The target is a WYL domain-containing protein from Actinomycetes, possibly just one domain of it. Its binding site spans a short helix, the loop that follows and a neighboring strand.

Target sequence: MNTWPCQAEVILDRPAHEVIPYVRDGLVEALDSSRSRLQLGAWSWAGLAATLARWDADIEVVSPAELRAAFADLADRAKRAAGSGPAVRPLGE

The starting design is a helical minibinder of 89 residues: SEREEVAARMLRAARGFPQARRLFQLVVVLEEQPDADEDEVVEAFFETLEAATDEEREADRRLFLRLRQLARRGDFDAAYRAVERHSRQ

Predicted starting complex, target first:
């Protein structure tokens, strides 16, 4: 029995045969020829979102809202990383 | 259809044998995606068993092949028994 504290259901825009080799502790089902339904868990919502983000594919979060929030947080961090440089204090403060 | 029936039977079996769940899921995925290159999928699946010894990987591969064959024949009782024997380890 899977006892992870953070468990989610998602639809991943990848065929199940591409996904099944890389999902160690979860359920992978073909939704159709191009999409997979995944049920999996992790120790944290941020960790689960990061694991799912490894797939270069669109993801729909079926449940729960906590995972959607974690993806929102991840998007914010990714946006900052894409535009971030070393912080430089203005001279003459 | 016959593929849908095989997938349904194997999915039920996966619920009863959690220790072999990934192997049952692999059978189901291949039944549901007949256009996939089975050899390529199977090779990728067993290559990613990073914690397994060569002996464990080979044993799991043999069980998968047996399950695949038995499910294609509709001999689900034999498939359940094969998993039980493997799980006694």
């Amino acid at each position: 029995m899977n006892t992870w504290p953070c468990q989610a259901e998602v639809i991943l825009d990848r065929p199940a045969h591409e996904v099944i080799p890389y999902v160690r502790d979860g359920l992978v089902e073909a939704l159709d020829s191009s999409r997979s339904r995944l049920q999996l868990g992790a120790w944290s919502w941020a960790g689960l979102a990061a694991t799912l983000a490894r797939w270069d594919a669109d993801i729909e979060v079926v449940s729960p809202a906590e995972l959607r929030a974690a993806f929102a947080d991840l998007a914010d961090r990714a946006k900052r990383a894409a535009g971030s440089g070393p912080a430089v204090r203005p001279l003459g403060e | 259809s016959e593929r849908e029936e095989v997938a349904a039977r194997m999915l039920r079996a996966a619920r009863g044998f959690p220790q072999a769940r990934r192997l049952f899921q692999l059978v189901v995925v291949l039944e549901e995606q007949p256009d996939a290159d089975e050899d390529e999928v199977v090779e990728a699946f067993f290559e990613t068993l990073e914690a397994a010894t060569d002996e464990e990987r080979e044993a799991d591969r043999r069980l998968f092949l047996r399950l695949r064959q038995l499910a294609r024949r509709g001999d689900f009782d034999a498939a359940y028994r094969a998993v039980e024997r493997h799980s006694r380890q």

All structures here are computed, and every gain, loss or tie is likewise an estimate, not a measurement. Each variant makes its swaps in the binder and is compared with the running best, initially the starting design.

When leucine 11 to lysine and glutamine 33 to phenylalanine are introduced, the complex is predicted to be weaker, and no reliable binding arrangement emerges. Binder Leu11 had no lasting contact, but Gln33, in a loop, hydrogen-bonded to the backbone of target Ala16 and His17. A phenyl ring cannot make such bonds, which may explain the loss.

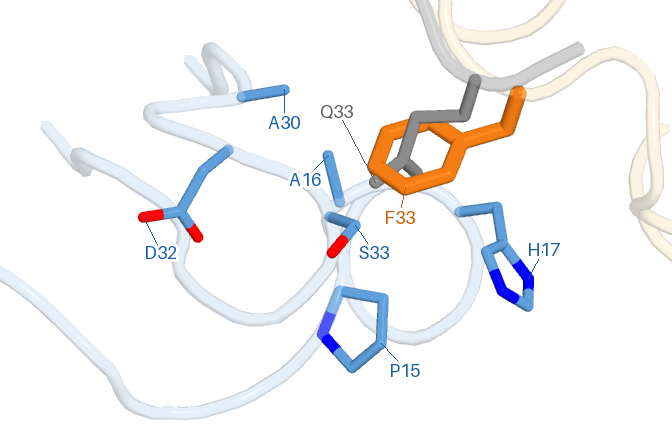
Glutamine 33 to phenylalanine near target Ala16, His17 and Ala30, with the old side chain gray, the new one orange and target residues blue. Here and below, any dashes link polar atoms that lie close in one sampled model; some don't hold up in repeat predictions, and the text doesn't count them.

As for glutamate 40 to arginine and alanine 44 to proline, both in the third helix, the binder is expected to bind worse. Position 40 stays off the target, while Pro44 touches target Pro21 as alanine did. The contacts offer no explanation, though proline may strain the helix.

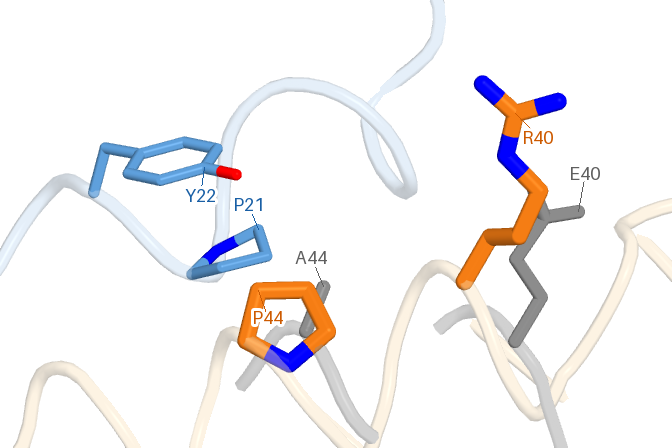
Alanine 44 to proline and glutamate 40 to arginine, with target Pro21 and Tyr22.

Here's what arginine 22 to leucine and threonine 48 to leucine do: they sharply lower predicted affinity, leaving the docking uncertain. From the binder's second helix, Arg22 hydrogen-bonded to the backbone of target Ile20, Pro21 and Val23; from the third, Thr48 bonded to that of target Pro21. Leucine side chains cannot satisfy this loop's polar backbone.

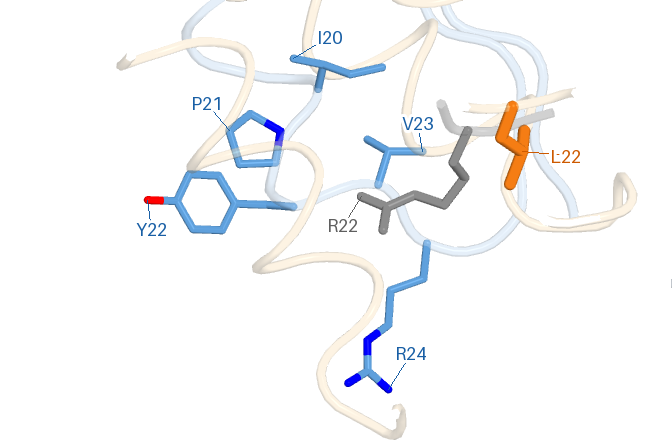
Arginine 22 to leucine, overlaid on the earlier pose, beside target Ile20 through Arg24.

Arginine 22 to glutamate with glutamate 32 to valine leaves the modelled hold far looser, with no dependable placement. Glutamate cannot donate hydrogen bonds to backbone carbonyls as arginine can, and may be repelled by them. Valine also gives up the bond from binder Glu32 to the backbone of target Ala30.

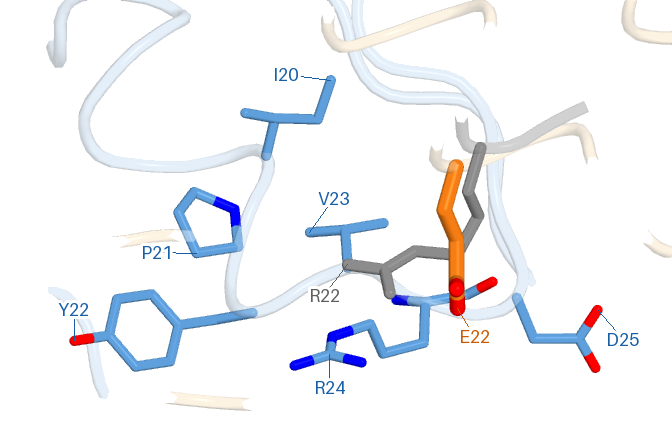
Arginine 22 to glutamate beside target Ile20 through Asp25.

When glutamate 32 to aspartate and valine 41 to glutamate are introduced, the computed complex is much weaker and its geometry unresolved. Binder Val41, in the third helix, lay against target His17, where a charge may be costly to bury. The shorter aspartate may also fall short of target Ala30.

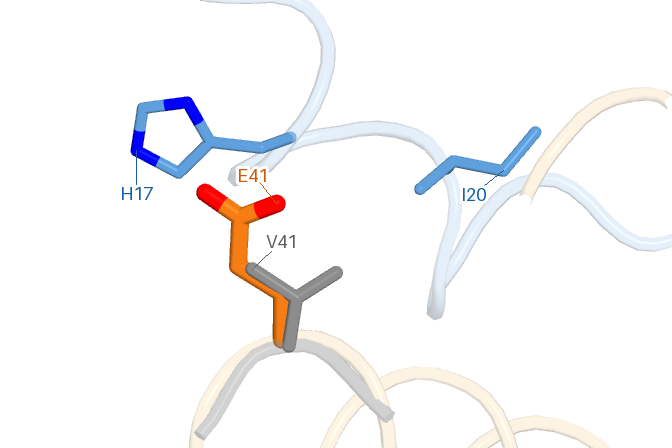
Valine 41 to glutamate, overlaid on the earlier pose, near target His17 and Ile20.

As for arginine 22 to tryptophan and leucine 49 to tyrosine, predicted binding ends up worse, without a trustworthy docked structure. Binder Leu49 sits in a loop and had no lasting contact. The likelier cause is position 22, where a rigid ring probably cannot reproduce arginine's bonds to the target backbone.

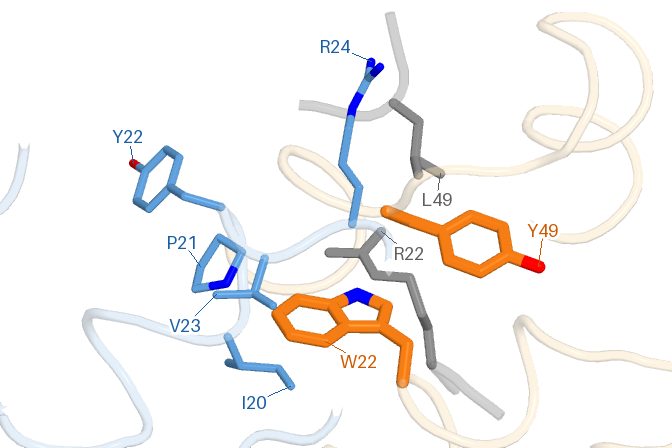
Arginine 22 to tryptophan and leucine 49 to tyrosine, overlaid on the earlier pose, with target Ile20 through Arg24.

Here's what glutamine 33 to glutamate and glutamate 50 to glutamine do: they lower the expected affinity. Binder Glu33 still hydrogen-bonds to target Ala16 and His17. Gln50, in a binder loop, still touches target Arg24, but without a charge it loses the salt bridge, a plausible reason for the decline.

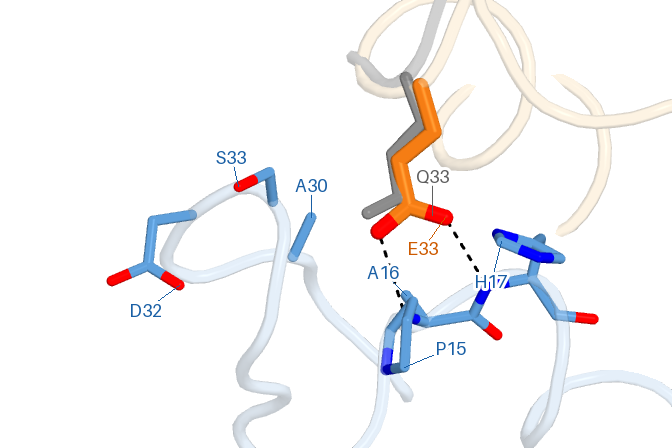
Glutamine 33 to glutamate near target Pro15, Ala16, His17 and Ala30.

Glutamine 25 to asparagine with valine 28 to isoleucine, both in the second helix, leaves the predicted hold tighter, and this variant becomes the running best. Gln25 bonded to the backbone of target Gly26. The shorter Asn25 bonds to that of target Val28 instead, keeping contact with target Leu27 and adding target Ile20. Binder Leu11 and Arg21 also settle against target Leu27, although binder Arg22 loses its bond to target Ile20. Binder Ile28 makes no lasting contact, so a closer fit of asparagine to the strand is the likelier explanation.

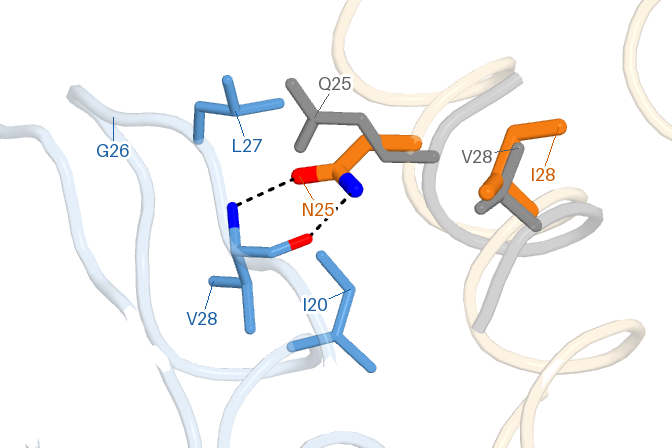
Glutamine 25 to asparagine and valine 28 to isoleucine, with target Ile20, Gly26, Leu27 and Val28.

When alanine 8 to arginine and valine 41 to threonine are introduced, the modelled complex is tighter, and both swaps are carried forward. Arg8 reaches from the first helix to the oppositely charged target Glu29, which alanine did not touch. Thr41 keeps valine's shape and its contact with target His17 while adding a hydroxyl. Either could help.

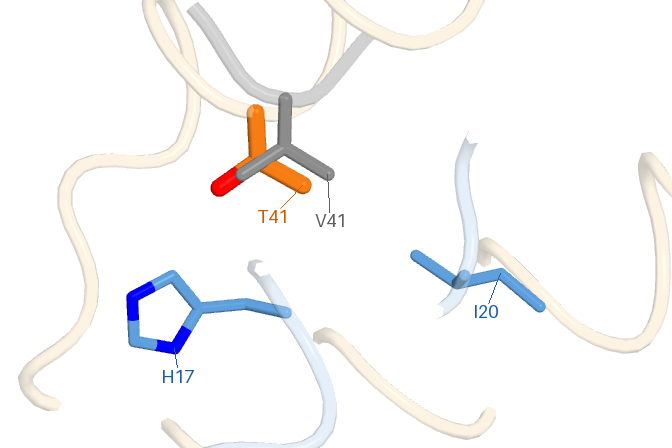
Valine 41 to threonine near target His17 and Ile20.

As for glutamine 33 to methionine and phenylalanine 45 to arginine, the binder is predicted to bind far worse and cannot be placed reliably. Phe45, in the third helix, covered target Ile20 and Pro21, a nonpolar patch ill suited to a charge. Methionine also lacks the amide with which binder Gln33 bonded to the target helix.

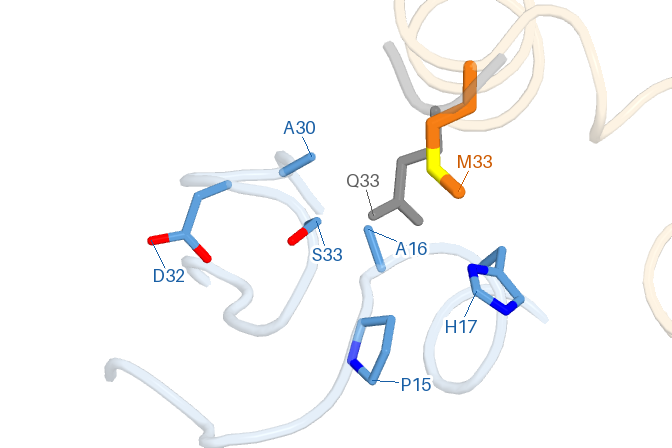
Glutamine 33 to methionine, overlaid on the earlier pose, near target Ala16, His17 and Ala30.

Here's what valine 27 to alanine and glutamate 32 to alanine do: they raise computed affinity, giving a new running best. Both lie in the second helix, with position 27 off the interface. Ala32 only grazes target Ala30, so glutamate's backbone bond there is evidently dispensable. The contacts do not explain the gain, though alanine favors helices and removes a charge near acidic target Glu29.

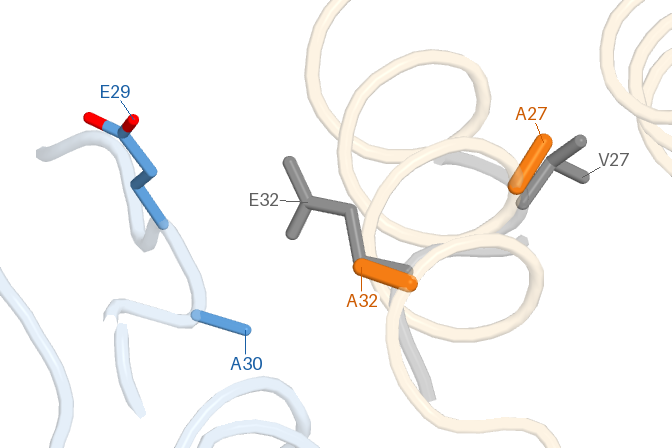
Glutamate 32 to alanine and valine 27 to alanine, with target Glu29 and Ala30.

Arginine 9 to glutamate with threonine 48 to asparagine leaves the predicted hold about as it was, and neither swap is kept. Binder position 9 stays clear of the target. Asn48 retains contact with target Tyr22 but loses the hydrogen bonds to target Pro21 and Arg24, suggesting that these contribute little.

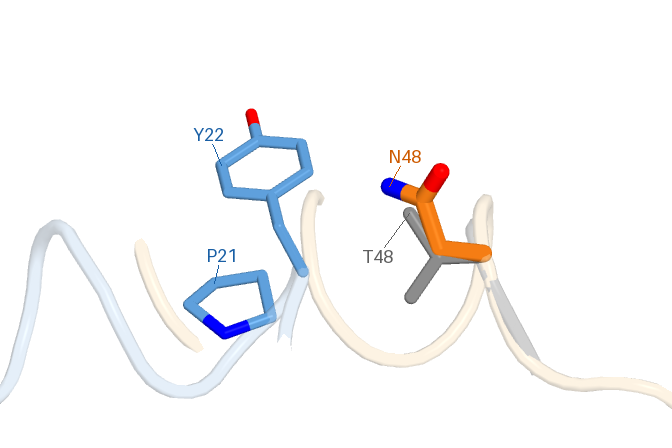
Threonine 48 to asparagine beside target Pro21 and Tyr22.

When arginine 21 to alanine and leucine 26 to isoleucine are introduced in the second helix, the complex is expected to be weaker. Ala21 no longer reaches target Leu27. Ile26 still meets target Ile20, but binder Phe45 loses that contact and binder Val29 leaves target Val28, so the branched isoleucine may unsettle its neighbors.

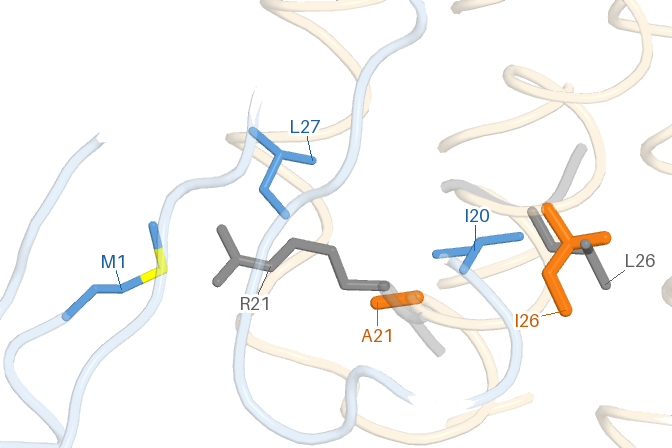
Leucine 26 to isoleucine and arginine 21 to alanine, with target Met1, Ile20 and Leu27.

As for arginine 12 to lysine and phenylalanine 45 to tyrosine, modelled binding ends up far worse. Binder Arg12, in the first helix, only brushed target Gln39, and lysine loses even that. The binder shifts, Tyr45 leaves target Ile20 and Pro21, and binder Glu50 loses its salt bridge. That nonpolar patch may have no room for a hydroxyl.

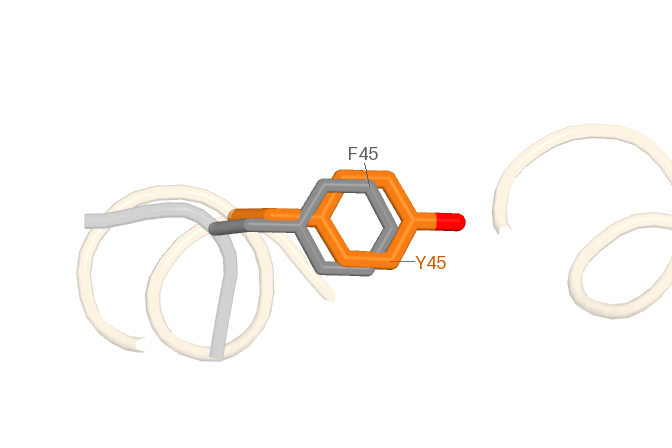
Phenylalanine 45 to tyrosine, with the old binder overlaid on the new pose and no target residue near enough to draw.

Here's what leucine 11 to isoleucine and phenylalanine 45 to methionine do: they greatly lower predicted affinity. Binder Ile11 still touches target Leu27, and Met45 still touches target Ile20 and Pro21, yet the binder moves. Nonpolar character alone seems insufficient; flexible methionine may not seat the binder as a flat ring does.

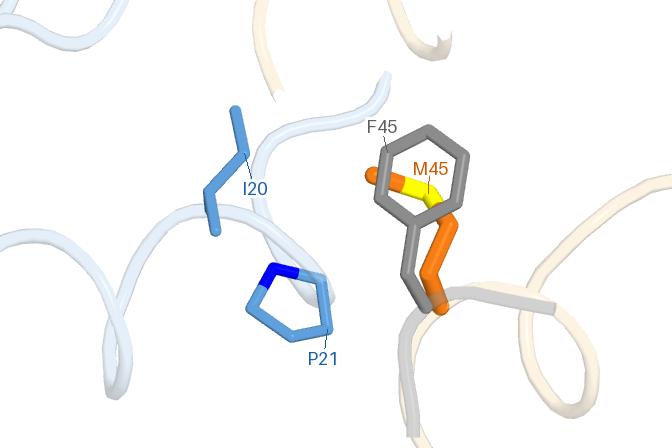
Phenylalanine 45 to methionine beside target Ile20 and Pro21.

Glutamine 33 to phenylalanine with phenylalanine 45 to tyrosine leaves the computed hold far looser, with no credible docking. Each swap appeared earlier in a variant that lost ground. Together they remove the amide that bonded to target Ala16, His17 and Asp32 and add a polar group to the ring that covered target Ile20 and Pro21.

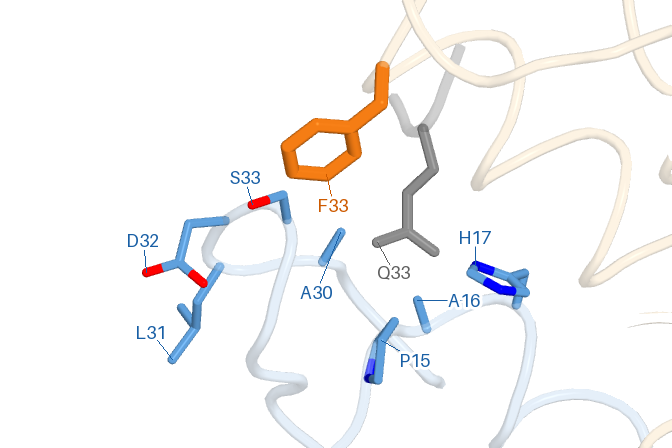
Glutamine 33 to phenylalanine near target Ala16, His17, Ala30 and Asp32.

When threonine 41 to valine and tyrosine 80 to leucine are introduced, the predicted complex is much weaker. Val41 still meets target His17, and position 80, in the fifth helix, stays off the target. Yet binder Arg21, Gln33 and Phe45 lose contacts with target Leu27, Asp32 and Ile20, respectively. Since valine served in earlier designs, losing tyrosine may disturb the binder's fold, though the two effects cannot be separated.

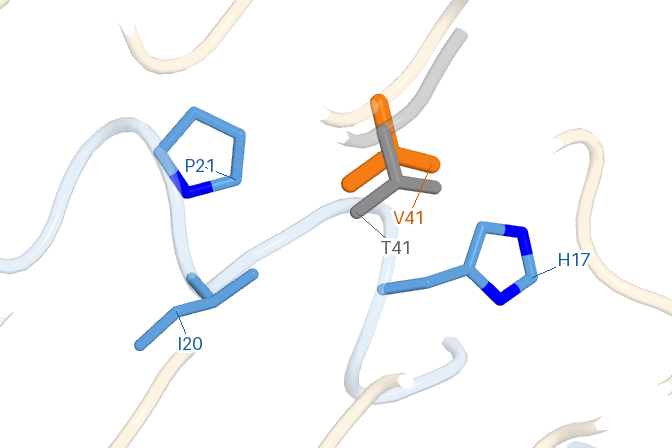
Threonine 41 to valine near target His17, Ile20 and Pro21.

The best design overall carries Arg8, Asn25, Ala27, Ile28, Ala32 and Thr41. It is predicted to bind far better than the start, with a confidently modelled interface.

Final sequence: SEREEVARRMLRAARGFPQARRLFNLAIVLEAQPDADEDETVEAFFETLEAATDEEREADRRLFLRLRQLARRGDFDAAYRAVERHSRQ

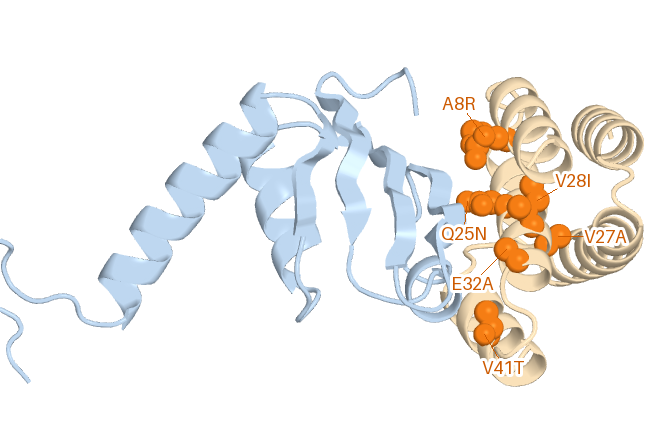
The final complex, with the target pale blue, the binder pale orange and side chains changed from the start as orange spheres.

For this target, the predictions favor a nonpolar center surrounded by backbone hydrogen bonds, although paired swaps leave individual contributions uncertain. At the center, binder Phe45 and Leu26 cover target Ile20, with Phe45 and Ala44 against target Pro21. Around them, binder Arg22 bonds to the target loop, the short amide of Asn25 to the strand, and the longer amide of Gln33 to the start of the helix.

Modest, uncharged side chains such as binder Val29 and Thr41 suit target His17, while binder Leu11 and Arg21 cover target Leu27. Opposite charges complete the rim, with binder Arg8 forming a salt bridge to target Glu29 and binder Glu50 to target Arg24. Binder position 32 can be small, and position 48 appears to accept asparagine as well as threonine.

The predictions argue against replacing binder Arg22, Gln33 or Phe45, even with close relatives of the last two. They also suggest avoiding a charge at 41, proline at 44, a neutral residue at 50, and the assumption that a residue off the interface, such as binder Tyr80, is free to change.